# A minibinder on a DNA methyltransferase surface

The binder covers a helix and a neighboring strand of a methylated-DNA–[protein]-cysteine S-methyltransferase from the FCB group of bacteria. The helix offers a nonpolar patch edged by charged side chains, and the strand offers backbone hydrogen bonds. The binder, an 81-residue miniprotein, lays its third helix against the patch and pairs its own strand with the target's.

Target: MNEITVRTPFGDLHTDWSDQMLTGIRFGAYTEGTLAGPDGIPDYACHWLGRLIAYFDGDRYALVGWDTVPSGTPFQMQVWEATLAVRYGKTASYGSIAKAVGVGAEGSRAVGVAVNQNPLPLLVPCHRVIGTNGDLTGFGGGLSWKRALLDLEAPQVALSF

Starting binder: MLSKKERYKLFRKLSKKLSLKSLKKAKKIYKLASKIAKKENNKKSIELYKFARDFYYYFVFKYFGKNKGYEVSLSGDFDED

Predicted structure:
Amino acid sequence: MNEITVRTPFGDLHTDWSDQMLTGIRFGAYTEGTLAGPDGIPDYACHWLGRLIAYFDGDRYALVGWDTVPSGTPFQMQVWEATLAVRYGKTASYGSIAKAVGVGAEGSRAVGVAVNQNPLPLLVPCHRVIGTNGDLTGFGGGLSWKRALLDLEAPQVALSF
Amino acid sequence: MLSKKERYKLFRKLSKKLSLKSLKKAKKIYKLASKIAKKENNKKSIELYKFARDFYYYFVFKYFGKNKGYEVSLSGDFDED
């Protein structure tokens, strides 16, 4: 398994690669020391890294496009497709995602499980799925990362503290 | 439609001169391709959009990586590109 780590203002972003394809994104704390420069990054990774870096610099369009959702069960892929529709700077509740995929509001727990199983967060913007009352509830990279991503996308409304 | 090898070979050729002017041109082409793909919504226009987008962000990475010193590192063995 090959990994490219990118330092961001919020911590280190770990990208996983197989067969020259991006297969995973993980959020972490800063690793010790400095990371190297961009030399030796393979060409097939450069545009993905460019999109990710631009996103953390505030480019609201960097991660938008006709990208394919990750492979998963039919239910997972339905949830991830519905999650893709949640635009930059917006949020949706687990219940609204459940309604969008046709499992009713009582399916919110199953939606939450599928949202957390997303191997490509940011591209499928699972950080934008929150509780009905605004509770963040869960996120594979921890709630500090989820808060930071939401604040990046909507800094003018981040004053609710 | 170009193969992946042909695409990245073309990206390397088109990005040999890294300038802010060339970056702005790549962005304009990317945004135009986006508009066309939304209007036409067919396989060819969407593929052209993805090519223009991927080139623009490839250029962003190369240009600003050299000029802003973005911190990245590799772990593991990567295939030759």

All structures and effects on binding are a model's predictions, not measurements. Each variant is made from, and compared with, the running best, initially the starting binder. Residues are the binder's unless assigned to the target.

## The helical patch and the paired strand

The first variant combines F61T, S75D and D81E. F61 rests among target P38, I41, C46, L49, G50 and I53, S75 pairs with the backbone of target E3, and D81 has no lasting contact. The replacements leave the binder's predicted hold looser. T61 hydrogen-bonds to the target helix backbone but covers little of the patch, and D75 brings negative charge near target E3. Either could contribute.

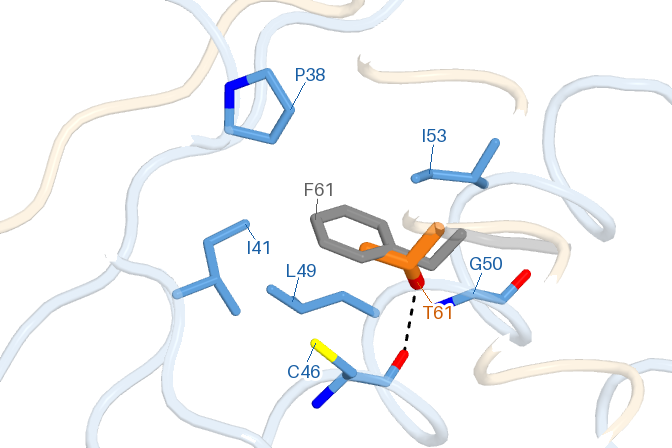
F61T beside target I41, C46, L49 and I53, with the old side chain gray, the new one orange and target residues blue. Each close-up shows one of several predicted models, with close polar atoms joined by dashes; only those that persist from model to model count as bonds in the text.

Next come K31Q, A37G and L74V. K31 grazes target Y61, A37 touches target W66, and L74 lies against target I4, G40 and I41. The binder is predicted to bind about as tightly. Q31 and G37 make no lasting contact and V74 keeps only target I41, suggesting that the lost contacts are dispensable.

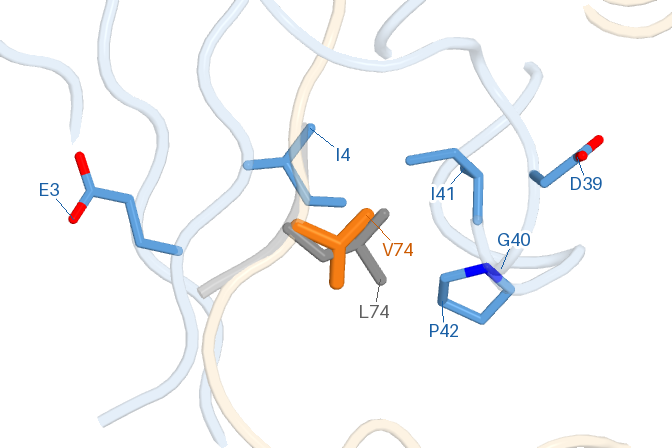
L74V near target I4, G40 and I41.

A37I, Y57R and D79K alter the contact with target W66, a central tyrosine, and a tail residue skimming target Q20 and Y44. Y57 lies across target H47, G50, R51, A54 and A62 and hydrogen-bonds to target D59. The modelled complex seems far more loosely bound, with no reliable placement of the binder. Arginine near target R51 may be repelled, though its effect is not isolated.

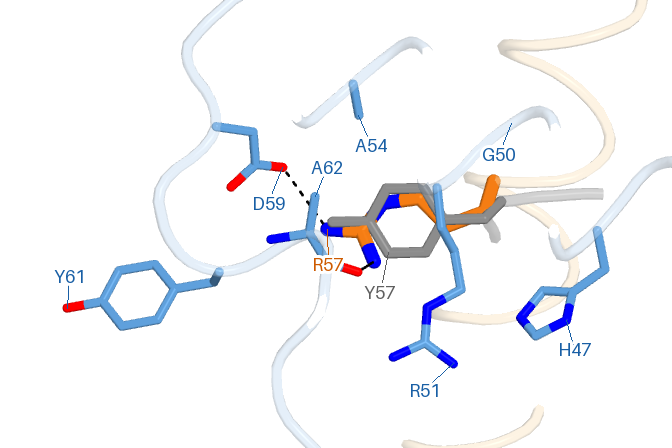
Y57R near target H47, R51 and D59.

Y57I changes the same tyrosine, alongside Y70R and E80D. Y70 touches target I53, and E80 brushes target Q20. Predicted affinity falls steeply, and the binding arrangement becomes uncertain. Losing both aromatic rings from the target helix is a plausible cause.

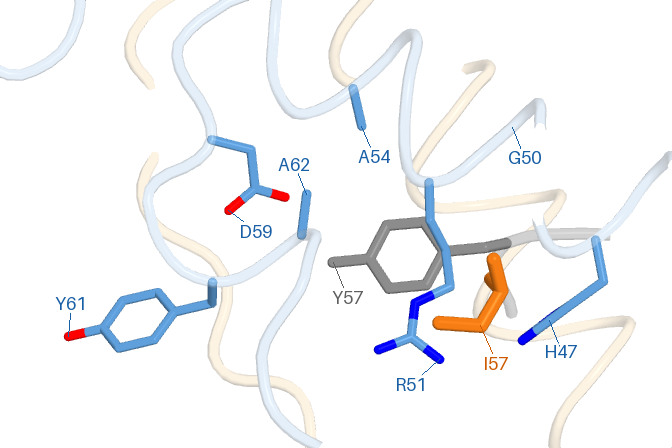
Y57I near target G50, R51 and A54.

## The end of the third helix

I46K, F64R and G65M replace an isoleucine touching target W66, a phenylalanine without lasting contact, and a glycine just reaching target P38. They leave the predicted hold tighter. K46 gives up its contact, R64 lies against target I53 and forms a salt bridge with target D57, and M65 covers target P38 as F61 leaves it. The backbone bond from V72 also shifts from target A36 to G37. Charge pairing and added nonpolar coverage probably help, though neither is tested alone. All three replacements enter the running best.

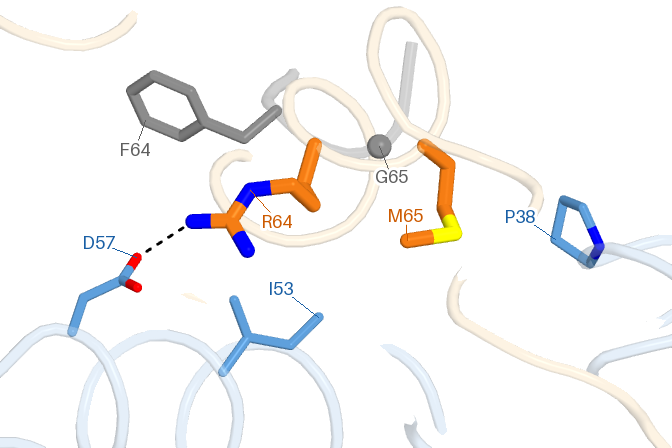
F64R and G65M beside target P38, I53 and D57.

Y49F, R64K and D79G follow. In the running best, Y49 and D79 have no persistent partner, while R64 meets target I53 and D57. The binder probably binds just as tightly in the model. K64 preserves both interactions, suggesting that either long, positive side chain serves.

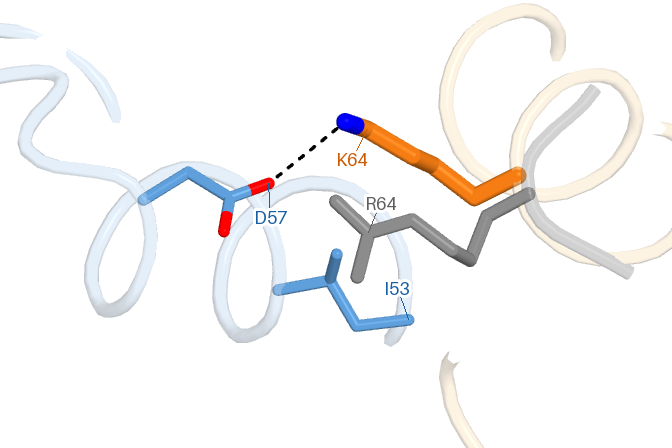
R64K beside target I53 and D57.

## The helix center and the strand's edges

Y57T, E71S and L74M alter the central tyrosine, a residue paired with the backbone of target R7, and the leucine now against target G40 and I41. The modelled complex seems about as tightly bound. T57 still touches target H47, G50 and R51 and hydrogen-bonds to the backbone of that histidine. S71 keeps the strand pairing, and M74 adds target I4. These contacts, with new ones from Y30, V60 and Y70, may offset the missing ring.

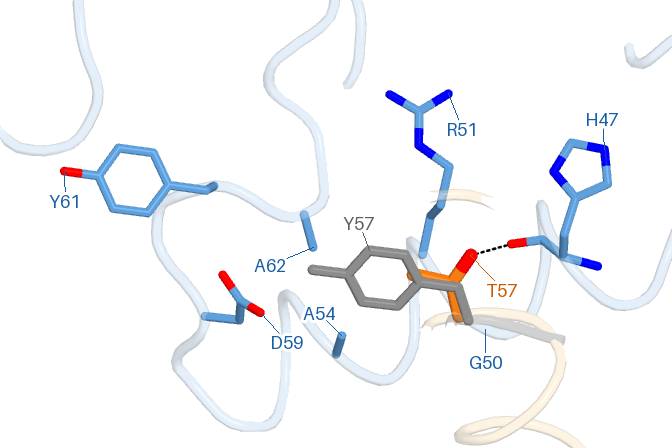
Y57T near target H47, G50 and R51.

R53G, F61D and K62Q change an arginine against target R51, the phenylalanine on the nonpolar patch, and a lysine grazing target D43 and C46. Predicted affinity drops sharply, and the model finds no dependable arrangement. Aspartate would be costly to bury in that patch, and glycine may destabilize the binder's helix.

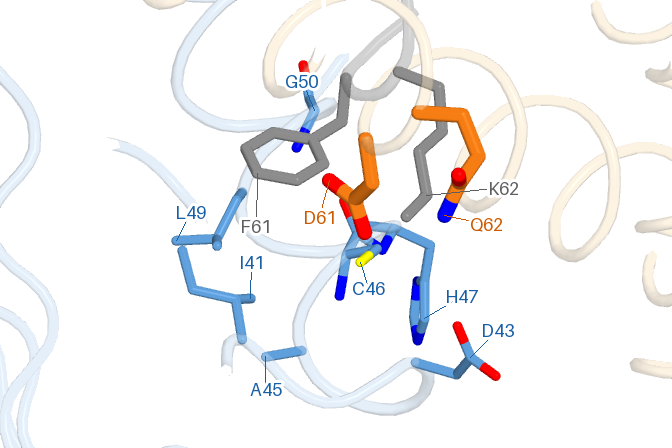
F61D and K62Q, with the variant laid onto the earlier design's pose, near target I41, D43, C46 and L49.

K31A, Y49L and L74Y replace two residues without lasting contacts and the leucine beside target G40 and I41. The predicted hold stays about as it was. Y74 touches only target G40, and F78 loses target E3. Position 74 appears to need no exact fit.

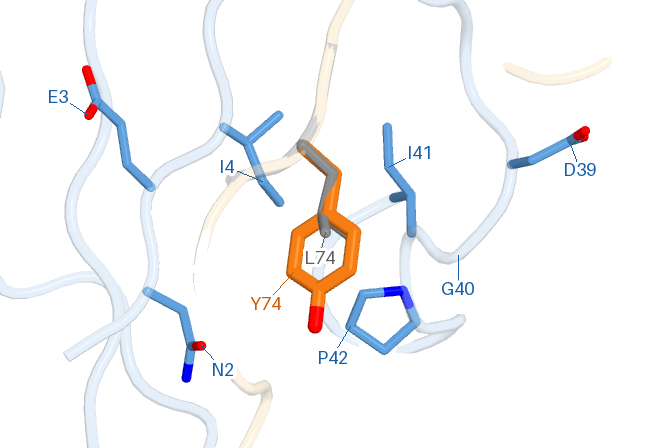
L74Y near target G40 and I41.

Y57K, E71W and G76L alter the central tyrosine, the partner of target R7, and a glycine skimming target M1 and N2. The binder is expected to bind far less tightly and cannot be placed with confidence. Lysine may suffer near target R51, as arginine might, but the two bulky additions could also interfere.

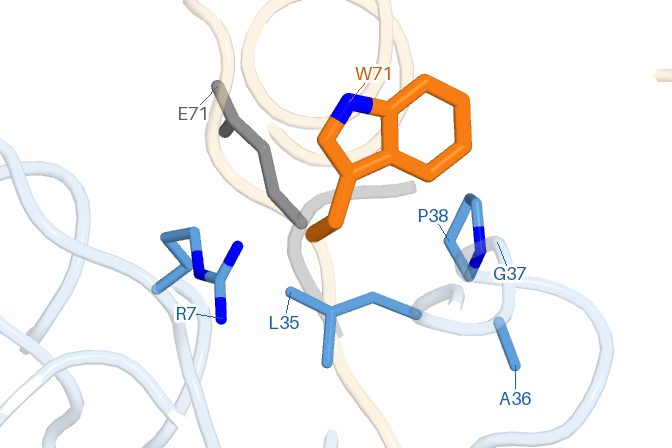
E71W near target R7 and L35.

Y30F, Y57L and D77T change a tyrosine grazing target Y61, the central tyrosine, and an aspartate hydrogen-bonded through backbone to target N2. The modelled complex seems much more loosely bound. T77 keeps its bond, F30 makes no lasting contact, and R53 leaves target R51. L57 touches the same target residues as the tolerated threonine, though without a hydrogen bond. The contacts do not fully explain so large a loss.

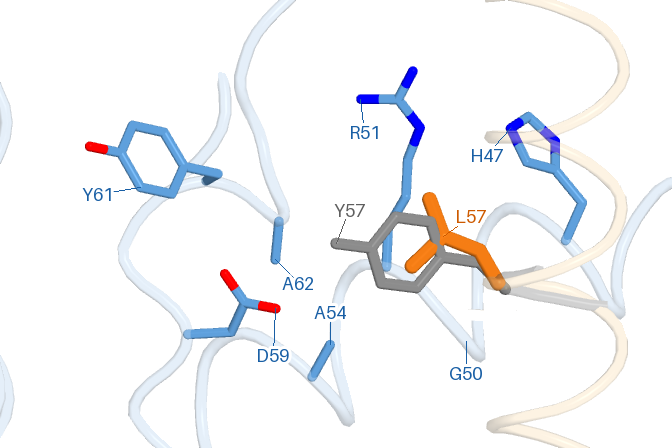
Y57L near target H47, G50 and R51.

## The acidic rim and the tail

Y8Q, L74F and G76N replace a tyrosine against target D43 and Y44, the leucine beside target G40 and I41, and the glycine near target M1 and N2. Predicted affinity falls. F74 spreads to target N2, I4 and P42, but D77 and F78 lose target N2, and Q8 loses target D43. The gains at 74 may come at the tail's expense, or the missing Y8 ring may matter more.

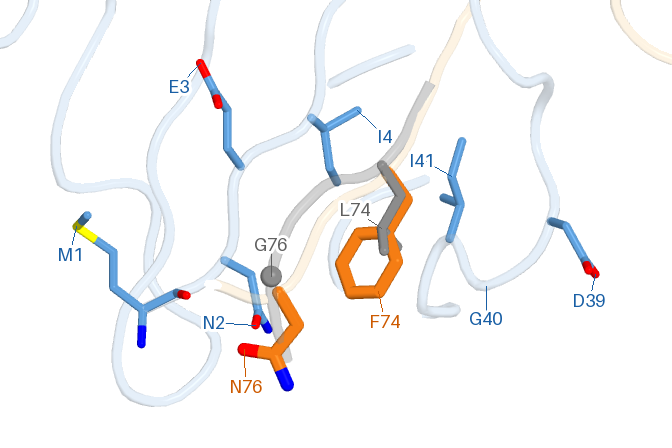
L74F and G76N near target M1, N2, I4 and I41.

Y57K returns with Y58D and F78L. Y58 hydrogen-bonds to target D43 and touches target C46 and H47, while F78 sits among target N2, E3, I4, W17 and P42. The predicted hold becomes far looser, with no trustworthy binding geometry. Both tyrosines give way to charges that could be repelled, by target R51 and D43 respectively.

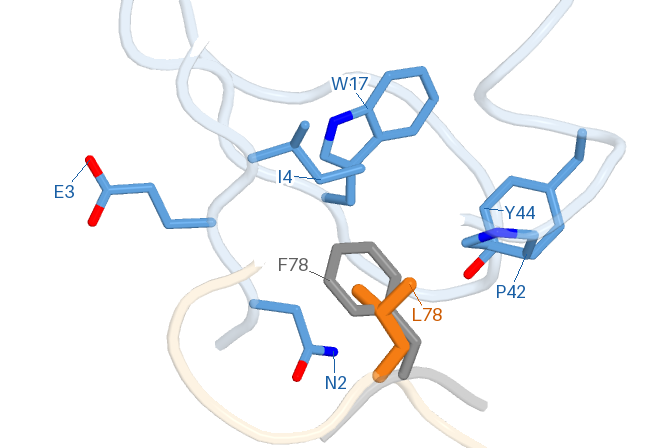
F78L near target I4, W17 and P42.

Y30L, Y58H and F61I alter the slight contact with target Y61, the hydrogen bond to target D43, and the ring on the nonpolar patch. The binder is predicted to bind less tightly. H58 loses that bond and target H47, I61 trades target I41 for G50, and V72 loses target V6, G37 and P38. Smaller side chains on the helix may thus unsettle the strand too.

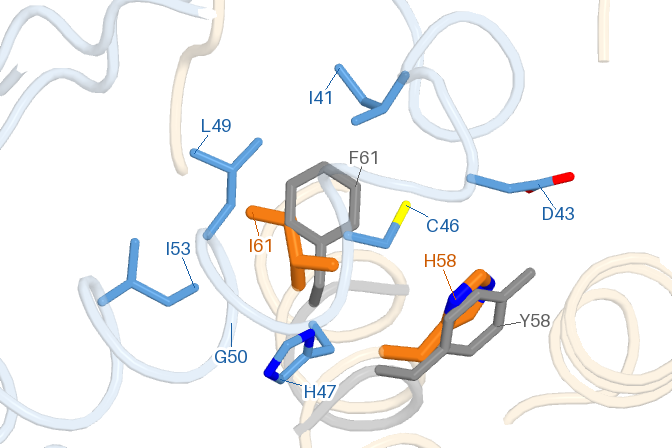
F61I and Y58H near target I41, D43, C46 and H47.

F78L appears again, with S22N and K27R at positions lacking lasting target contacts. The modelled complex seems more tightly bound. L78 keeps the phenylalanine's partners except target E3, Y70 gains target F56, and L74 loses target I41. N22 and R27 stay off the interface. Leucine may fit the tail's site better, but the contacts do not establish the cause. The result does suggest that the earlier loss with F78L came from the tyrosine replacements. All three replacements join the running best.

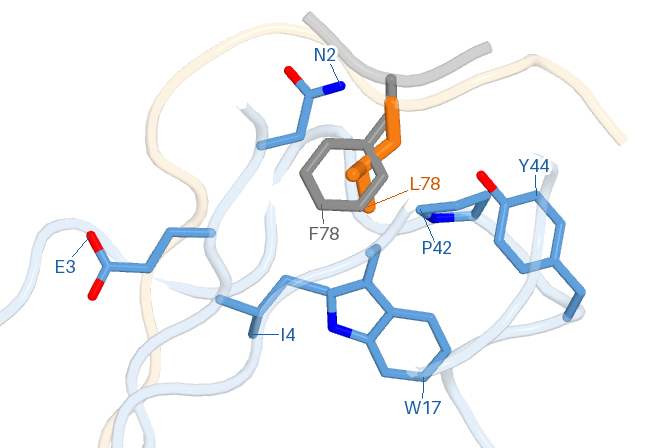
F78L beside target N2, I4, W17 and P42.

R12N, R53V and D81E change a salt bridge to target D43, the contact with target R51, and a residue brushing target Q20 and Y44. Predicted affinity falls. N12 loses the bridge, V53 only grazes target R51, and Y70 and E71 shed contacts. Removing the like-charge pair at 53 apparently does not make up for these losses.

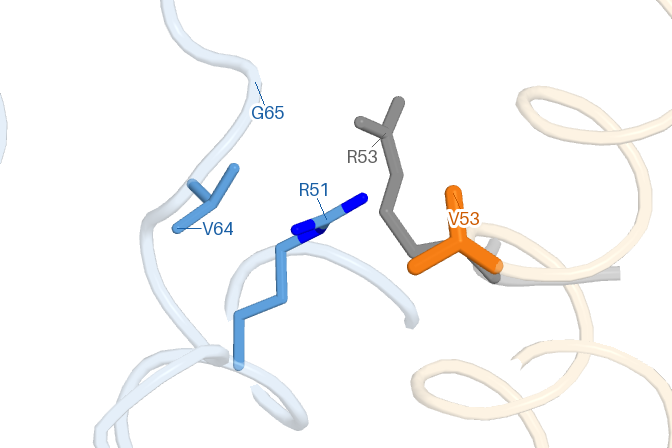
R53V near target R51, V64 and G65.

## The connecting loop and the strand

Y49F and F51A, at positions with no persistent target contact, accompany Y70K. Y70 now lies against target P9, I53, F56 and D57, hydrogen-bonding to D57 and the I53 backbone. The replacements leave the predicted hold looser. K70 makes no lasting contact, and E71 loses its salt bridge to target R7. The ring probably anchors this loop, although F51A could also disturb the binder's fold.

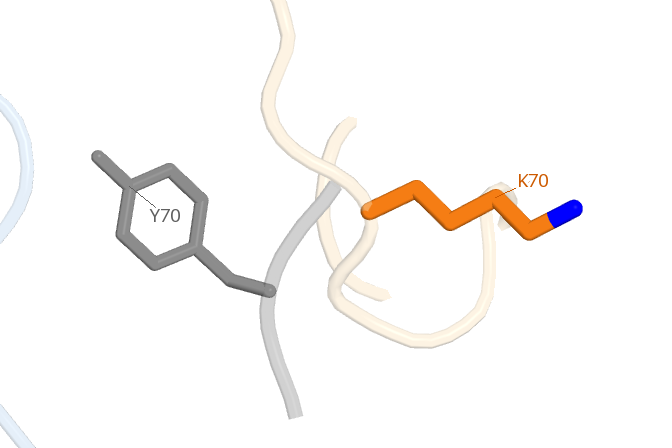
Y70K, with the old binder laid onto the new pose and no target residue close enough to be drawn.

Y8E, S73D and D79G alter the tyrosine beside target D43 and Y44, a serine paired with target T5 and touching target L35 and A36, and an aspartate now hydrogen-bonded to target D19 and Y44. The binder is expected to bind less tightly. E8 brings like charge near target D43, D73 keeps its pairing but loses target A36, and G79 loses its bonds. Repulsion and a less anchored tail are both plausible causes.

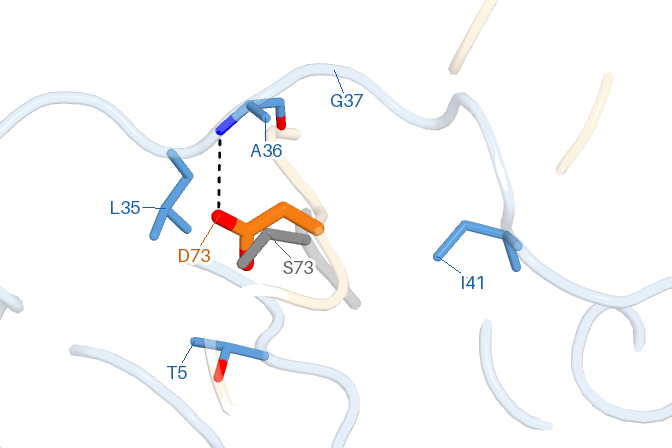
S73D near target T5, L35 and A36.

## What the target wants

The best design carries S22N, K27R, I46K, F64R, G65M and F78L. It is predicted to bind more tightly than the starting binder, with a confidently modelled interface.

Final binder: MLSKKERYKLFRKLSKKLSLKNLKKARKIYKLASKIAKKENNKKSKELYKFARDFYYYFVFKYRMKNKGYEVSLSGDLDED

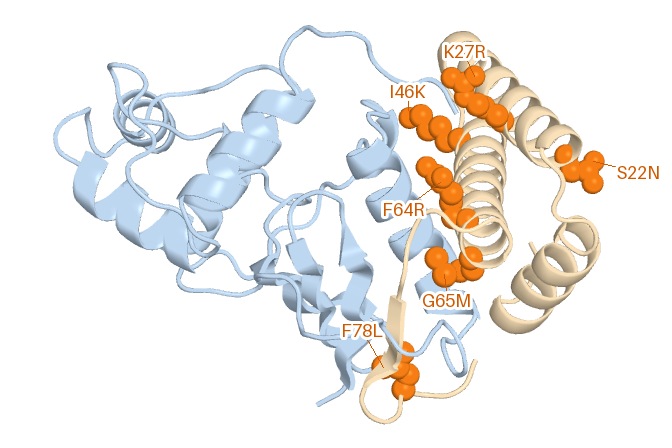
The final complex, with the target pale blue, the binder pale orange and side chains that differ from the start as orange spheres.

Since every variant combines replacements, preferences at single positions are inferences. The predictions favor aromatic coverage of the target helix: F61 on the nonpolar patch, Y58 at target D43 and H47, Y57 beside target R51, and Y70 at target I53 and F56. Threonine is the only tolerated alternative seen at 57. Around this center they favor Y8 and R12 near target D43, arginine or lysine at 64 facing target D57, and methionine at 65 over target P38.

Along the strand, the predictions favor preserved backbone pairing, V72 against target V6 and I41, and leucine at 78 near target I4 and W17. Positions 31, 49 and 74 accept varied side chains. The changes to avoid are positive charge at 57 or 70, small or polar residues at 61, and acidic residues at 8 or 58, beside target D43.